Engineer: The target is a response regulatory domain-containing protein from Sphingomonadales.

Target sequence: MCHVLVIEDDWLIADHIISLIQQAGATSYDQADCETDAVVAAGAHIPDMIVSDVRLREGTGPLAVQRIIAAHGNIPVMFITGTPEACVPCDPPAEVLDKPIMEAVVLETFRRLAPH

Starting minibinder: SRYWLRAAVELWVRLFREGRERLVRILERVQPTPGISPELLAIARASARMVRRARSEAEFERNLREMLEKLTEGELEDLYRRVARYAQ

Predicted starting complex, target first:
């Protein structure tokens, strides 16, 4: 069982990520398009992994992740972003992948990070 | 002018309001139609998933508008005409 929180404000990009994580082994997911909704979603169903953009229309992925980890403990994180330089260094430490999405890289990274 | 964007959003939202499962079937019927571009095929598939996942009409309209505004007016007109054909 692997529940994934996807934090992404572009529906098509989120849909693509959801498809990939399901292919890689996610059994359920939540999607949030802003920092506040991400924190609410994590409280309602604690994720086993977070896949997040860095920049959001409201808030940021790194801040959302920091709040989630503070509340619920460490969770594996993958950032997928068009602005990877904005997450160097990422806090907490996380895998950072570039946009446009390279499917094989996302699948490989997910499988490496996913809890067993 | 974004005439076809407005027309497409209005049509999809009306069909969504009338019956989500019927709209999904329309979007599925559009997919195998002759001459559909790979981009429009992908949009038809994505919008069917969007219909199924939407929690409200307002959420659907917002996400739909953002998705469709990435298309040119010519692409939107083409997609609109395909959907309208099956919507009666």
């Amino acid at each position: 069982m692997c529940h994934v929180l996807v934090i992404e404000d572009d529906w098509l990009i989120a849909d693509h990520i959801i498809s990939l994580i399901q292919q890689a082994g996610a059994t359920s997911y939540d999607q949030a398009d802003c920092e506040t909704d991400a924190v609410v979603a994590a409280g309602a169903h604690i994720p086993d992994m977070i896949v997040s953009d860095v920049r959001l229309r409201e808030g940021t992925g790194p801040l959302a992740v920091q709040r989630i980890i503070a509340a619920h403990g460490n969770i594996p994180v993958m950032f997928i972003t068009g602005t990877p330089e904005a997450c160097v260094p990422c806090d907490p430490p996380a895998e950072v992948l570039d946009k446009p999405i390279m499917e094989a890289v996302v699948l490989e990274t997910f499988r490496r990070l996913a809890p067993h | 002018s974004r005439y076809w964007l407005r027309a497409a959003v209005e049509l999809w939202v009306r069909l969504f309001r009338e019956g989500r499962e019927r709209l999904v079937r329309i979007l599925e019927r559009v997919q195998p139609t002759p001459g559909i571009s790979p981009e429009l095929l992908a949009i038809a598939r994505a919008s069917a998933r969007m219909v199924r996942r939407a929690r409200s009409e307002a959420e659907f309209e917002r996400n739909l508008r953002e998705m469709l505004e990435k298309l040119t007016e010519g692409e939107l007109e083409d997609l609109y005409r395909r959907v309208a054909r099956y919507a009666q």

Analyst: All structures and outcomes are computed rather than measured, with binding changes reflecting how a structure prediction model scores each variant's interface.

Engineer: The first variant makes binder substitutions M50I and M67W. M50 rests against target W11, and M67 against target L12. How does it fare?

Analyst: It is far inferior by the score, and the model cannot place it reliably. Branched isoleucine and bulky tryptophan may fit less well than flexible methionines, though either could be responsible. The starting design remains the incumbent.

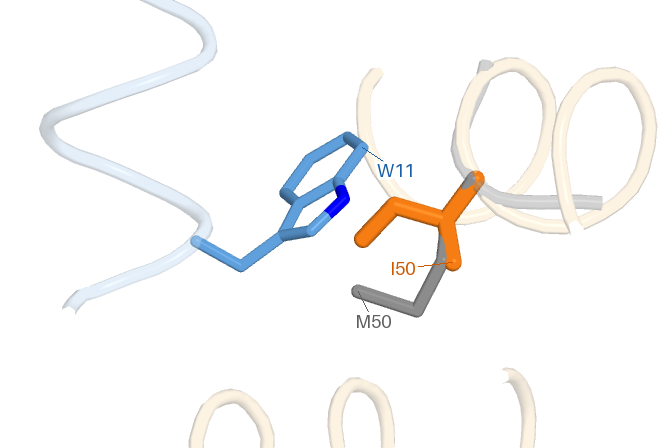
M50I beside target W11, overlaid on the earlier pose, with the old side chain gray, the new one orange and target residues blue. Here and below, any dashes link polar atoms that lie close in one sampled model; some don't hold up in repeat predictions, and the text doesn't count them.

Engineer: Binder K70 forms a salt bridge with target D10. What does K70N do?

Analyst: It is predicted to be very damaging, with no dependable pose. Asparagine is shorter and uncharged, so losing the salt bridge is a likely cause.

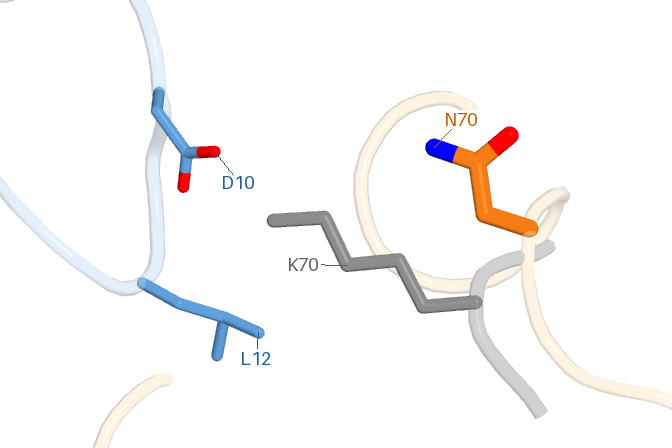
K70N with target D10 and L12.

Engineer: What about R53H? That binder arginine lies against target W11, pairs with D15 and hydrogen-bonds to Y29.

Analyst: This variant is far superior by the score and becomes the incumbent. H53 keeps only the W11 contact, but the pose shifts. Binder I43 now meets target L12, binder A46 meets W11, and binder R45 forms a salt bridge with D15. The gain may owe more to this reseating of helix 3 than to histidine itself.

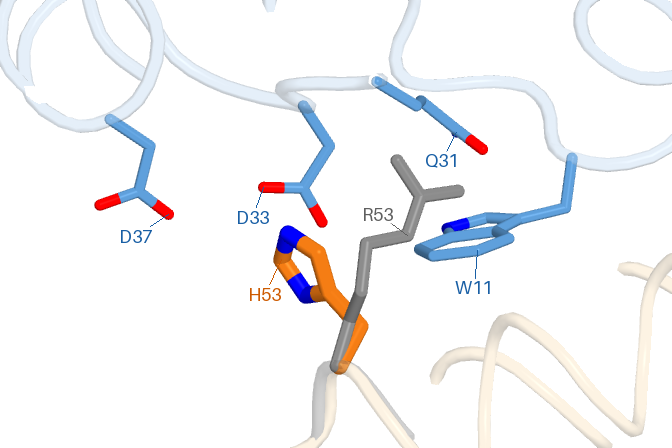
R53H with target W11, Q31, D33 and D37, the old binder overlaid on the new pose.

Engineer: Binder R45 now leans on target D15 and pairs with its charge. What happens with R45L?

Analyst: Predicted binding falls sharply, and the binder's placement becomes uncertain. Leucine offers a carboxylate neither charge nor hydrogen bonds, which probably explains the loss.

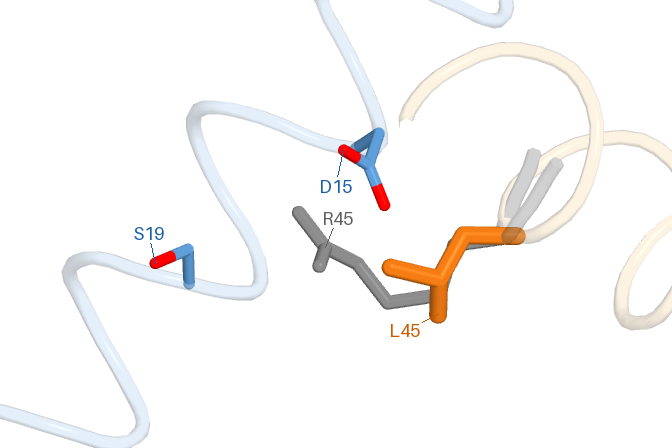
R45L with target D15 and S19.

Engineer: And H53K, replacing the histidine that sits against target W11?

Analyst: It is predicted to be tolerated, with no real gain, so H53 stays. Lysine keeps the W11 contact, adding a salt bridge to target D30 and a hydrogen bond to the backbone of target Q31. These may only repay the cost of shedding water and ordering a flexible side chain.

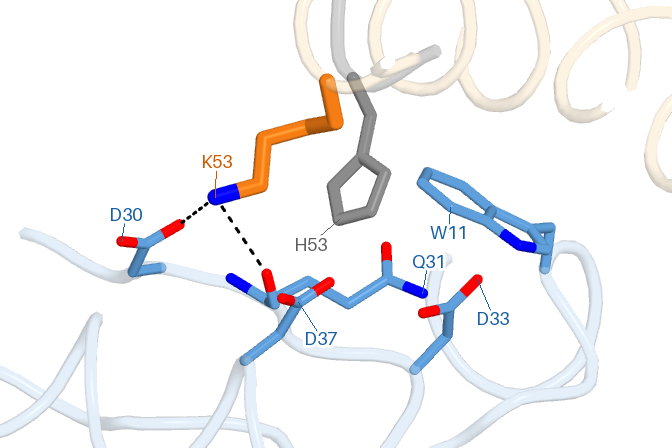
H53K with target W11, D30, Q31 and D33.

Engineer: How do A42V and E66D do together? Binder A42 grazes target L12 and D15, while binder E66 has a salt bridge to target R57.

Analyst: The pair is inferior by the score. V42 presses on D15, but D66 has no stable partner, and binder A46 loses target W11. Aspartate may be too short to reach R57, or valine may nudge helix 3 out of place; the effects cannot be separated.

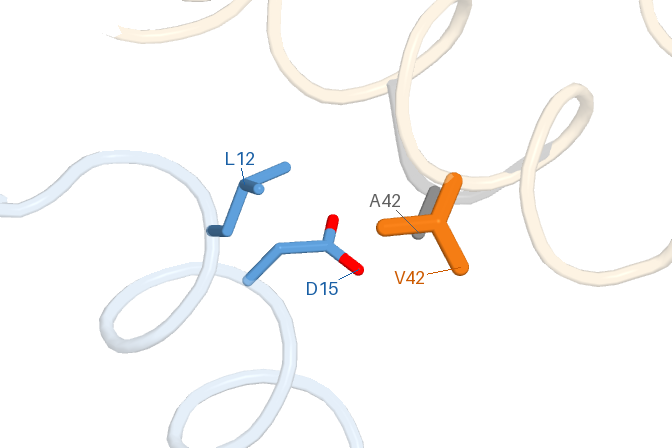
A42V with target L12 and D15.

Engineer: What of M50Q with M67L, changing the methionines on target W11 and L12 respectively?

Analyst: The combination is predicted to be highly damaging, and no trustworthy pose emerges. Glutamine may be too polar for its place on the indole, or leucine may lack methionine's reach.

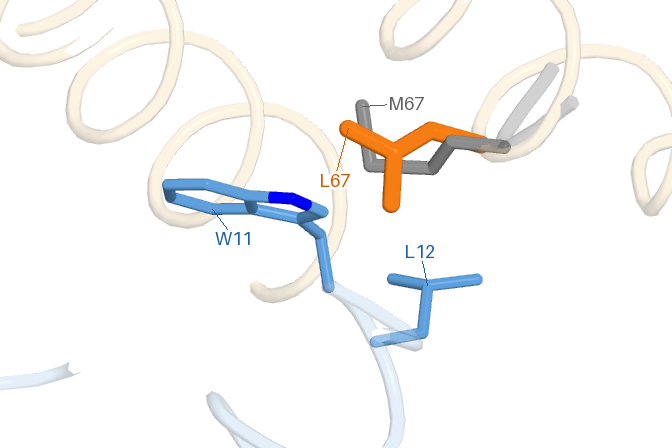
M67L with target W11 and L12, overlaid on the earlier pose.

Engineer: Next come E39I and I43A. Binder E39 has no consistent target contact, and binder I43 rests on target L12. What is the result?

Analyst: The variant is superior by the score, so both substitutions join H53 in the incumbent. I39 and A43 each brush L12, and binder K70 now settles against it too. Removing a negative charge near an acidic target could help, as could making room around L12, but neither substitution can be credited alone.

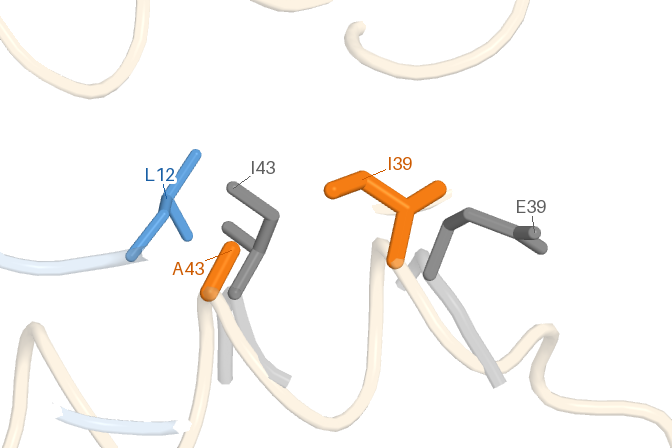
I43A and E39I with target L12.

Engineer: In this incumbent, binder H53 touches target W11 and hydrogen-bonds to target D33. What does going back with H53R do?

Analyst: The score is essentially unchanged, and H53 is kept. Arginine lies on W11 and bonds to the backbone of target Q31, without its original links to D15 and Y29. This suggests the earlier gain came from the change of pose, and that arginine is acceptable in the present setting.

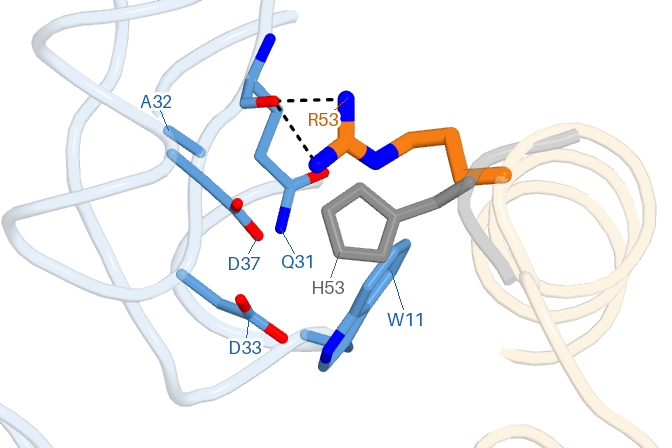
H53R with target W11, Q31, D33 and D37.

Engineer: Binder L71, in a loop, only skims target L12. How about L71V?

Analyst: It is predicted to be tolerated, though it is not carried forward. The shorter valine makes no lasting target contact, so that light touch probably contributes little.

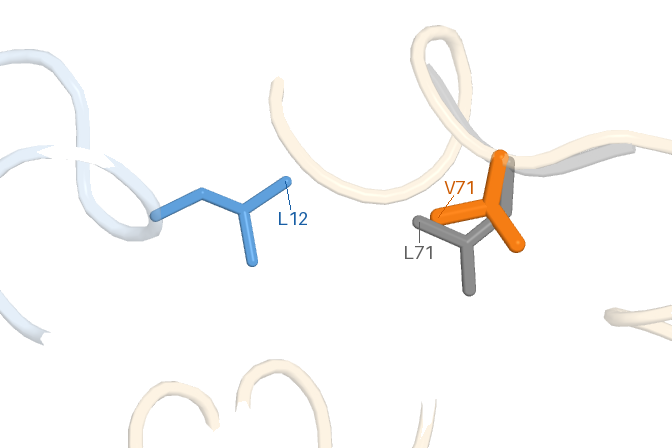
L71V with target L12.

Engineer: Binder A46 sits against target W11. What does A46Y give?

Analyst: A far inferior variant by the score, with no reliable docking. Alanine probably lets helix 3 approach W11 closely, leaving no room for a tyrosine ring.

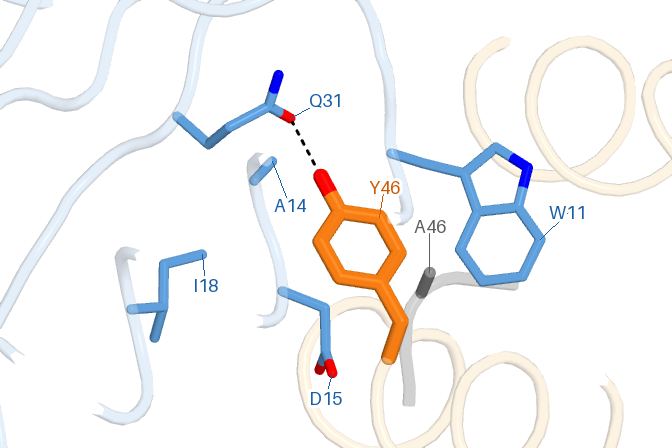
A46Y with target W11, A14, D15, I18 and Q31.

Engineer: What about R49K with R55G? Binder R49 contacts target W11, D15, I18 and Y29, with a salt bridge to D15 and hydrogen bonds to Q31 and the W11 backbone. Binder R55, in a loop, pairs with target D37.

Analyst: Together they are predicted to be severely damaging. K49 retains only the packing against W11 and Y29, and G55 has no steady partner. Lysine keeps the charge but apparently cannot reproduce arginine's spread of hydrogen bonds. Losing the D37 bridge or loosening the loop may also matter.

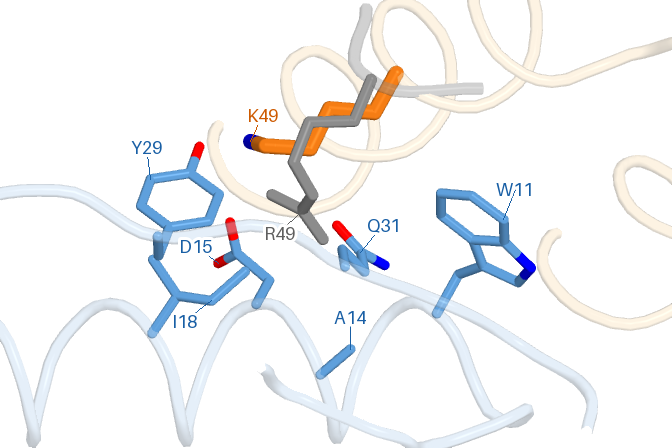
R49K with target W11, D15, I18, Y29 and Q31.

Engineer: And M50H by itself, at the methionine lying on target W11?

Analyst: By the score it is far inferior, and its pose is unresolved. This isolates position 50, where a flexible, nonpolar side chain seems to suit W11 better than a rigid, polar ring. That reading also fits the variants containing M50I and M50Q.

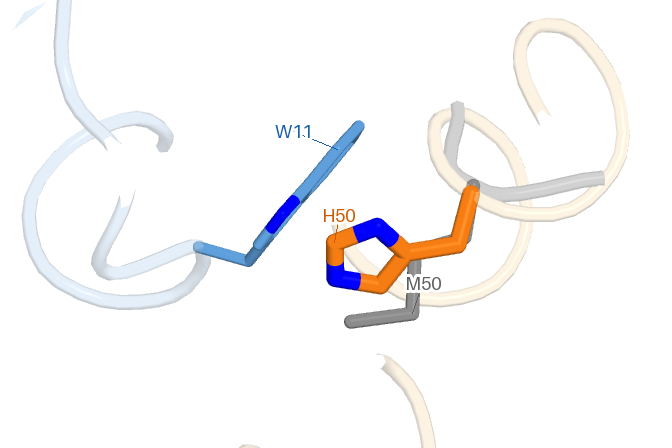
M50H with target W11, overlaid on the earlier pose.

Engineer: How does A42K with N63M fare? Binder A42 now rests on target D15, and binder N63 lightly touches target W11, D33 and R57.

Analyst: The prediction is that it is very damaging. K42 meets D15 without forming a salt bridge, M63 lies against W11, and binder E59 is no longer near the like charge of D33. Those contacts look harmless and do not explain the drop. Both variants that enlarge A42 lose ground, but each carries another substitution.

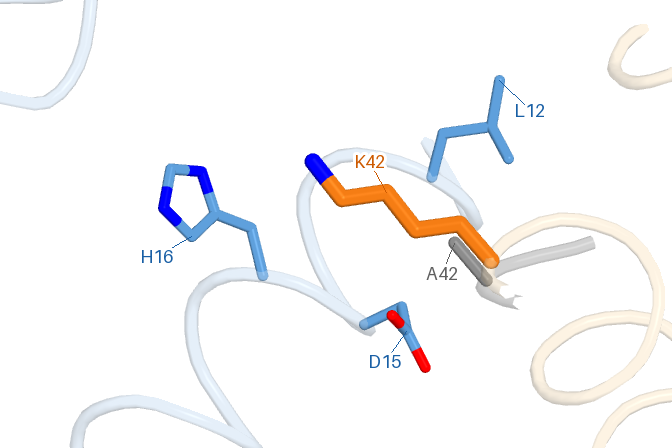
A42K with target L12, D15 and H16.

Engineer: What if H53Y replaces the histidine that contacts target W11 and D33?

Analyst: It comes out about level with the incumbent, which stays. Tyrosine lies against target W11 and Q31 and hydrogen-bonds to the Q31 backbone. The position seems to have room for a larger ring and a choice of polar partners.

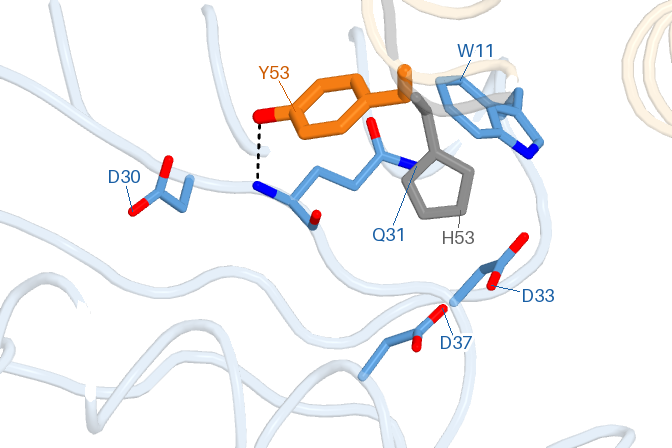
H53Y with target W11, D30, Q31 and D33.

Engineer: And A43V with H53A? Binder A43 just reaches target L12, while H53 has those same W11 and D33 contacts.

Analyst: The pair is predicted to be tolerated, without displacing the incumbent. V43 makes fuller contact with L12 as binder K70 loses its own, and A53 only grazes W11. A large side chain at 53 looks dispensable, although valine could be offsetting a loss there.

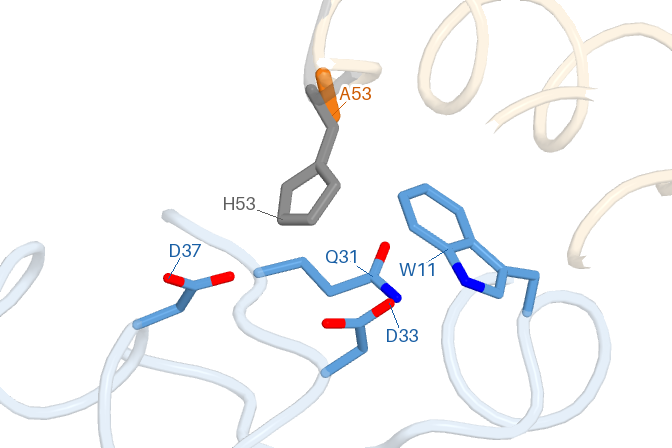
H53A with target W11, Q31, D33 and D37.

Engineer: R49Q with H53N changes that histidine along with the arginine spanning target W11, D15, I18, Y29 and Q31. What follows?

Analyst: Modelled binding is much weaker, and the binder finds no convincing placement. Since position 53 accepts varied side chains, the shorter, neutral glutamine at 49 is the likelier cause, though this variant does not isolate it.

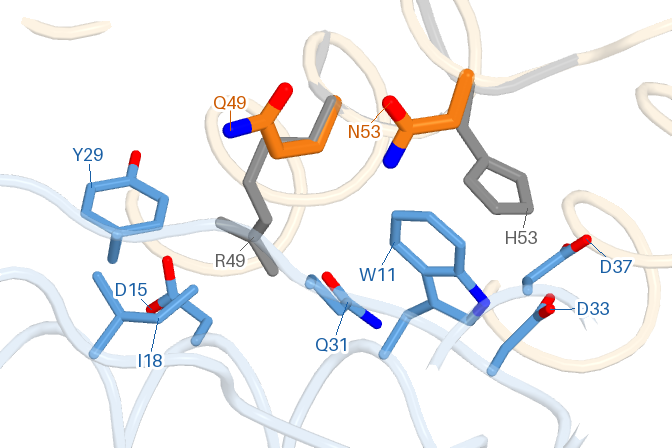
R49Q and H53N with target W11, D15, Y29, Q31 and D33, overlaid on the earlier pose.

Engineer: How about A46L, at the binder alanine that lies against target W11?

Analyst: It is far inferior by the score, and the model settles on no clear pose. Leucine's nonpolar surface would normally suit tryptophan, so size is the probable obstacle, as with tyrosine at this position.

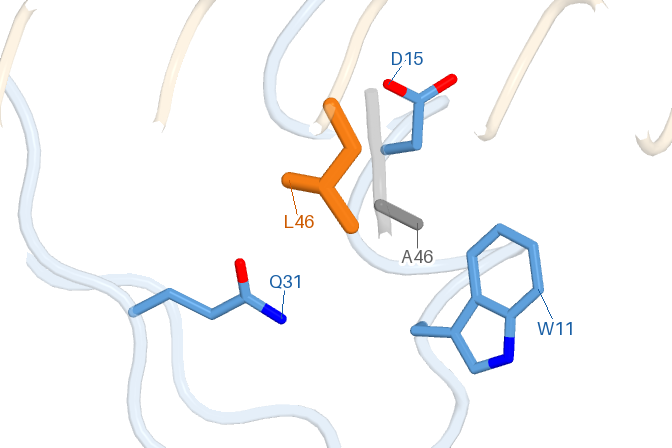
A46L with target W11, D15 and Q31.

Engineer: What does R49F do alone? Binder R49 still has its salt bridge to target D15 and its contacts with target W11, I18, Y29 and Q31.

Analyst: It is predicted to be strongly damaging. F49 contacts target W11, Y29 and Q31, but the salt bridge and hydrogen bonds are gone. Elsewhere on the binder, N63 and M67 gain contact with W11 while H53 loses it, K70 presses on target D10, and E59 leaves target D33. The added packing apparently cannot replace arginine's polar interactions.

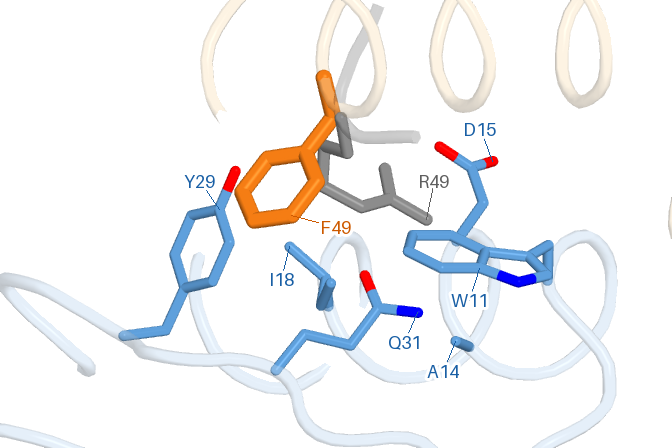
R49F with target W11, D15, I18, Y29 and Q31.

Engineer: Which design is best overall?

Analyst: The incumbent carrying E39I, I43A and R53H. It is far superior to the start by the score, and its interface is predicted with confidence.

Final sequence: SRYWLRAAVELWVRLFREGRERLVRILERVQPTPGISPILLAAARASARMVRHARSEAEFERNLREMLEKLTEGELEDLYRRVARYAQ

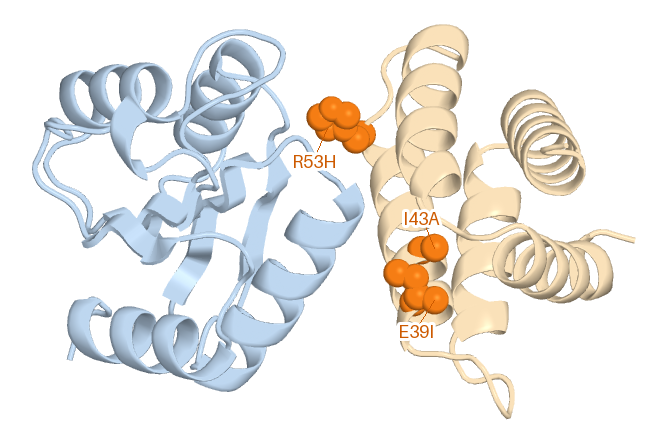
The whole final complex, with the target pale blue, the binder pale orange and the side chains that differ from the start as orange spheres.

Engineer: What does this target want from a binder?

Analyst: The predictions favor a close nonpolar fit around target W11 and L12, bordered by positive side chains that meet the target's aspartates. On binder helix 3, that means a small alanine at 46 and a flexible methionine at 50 against W11, with arginines at 45 and 49 pairing with target D15. R49 also supplies packing and hydrogen bonds that no tested replacement matches. On helix 4, they favor lysine at 70, reaching target D10.

Binder M67 on target L12, binder E66 with target R57, binder R55 with target D37 and the small binder A42 all look worth keeping, though each is changed only alongside another substitution. Isoleucine at 39 and alanine at 43 are favored as a pair. In the shifted pose, binder position 53 accepts varied side chains, and 71 tolerates valine.

The predictions argue against bulk at 46, a polar ring at 50, and giving up the salt bridges at 45, 49 or 70, even in exchange for more nonpolar contact.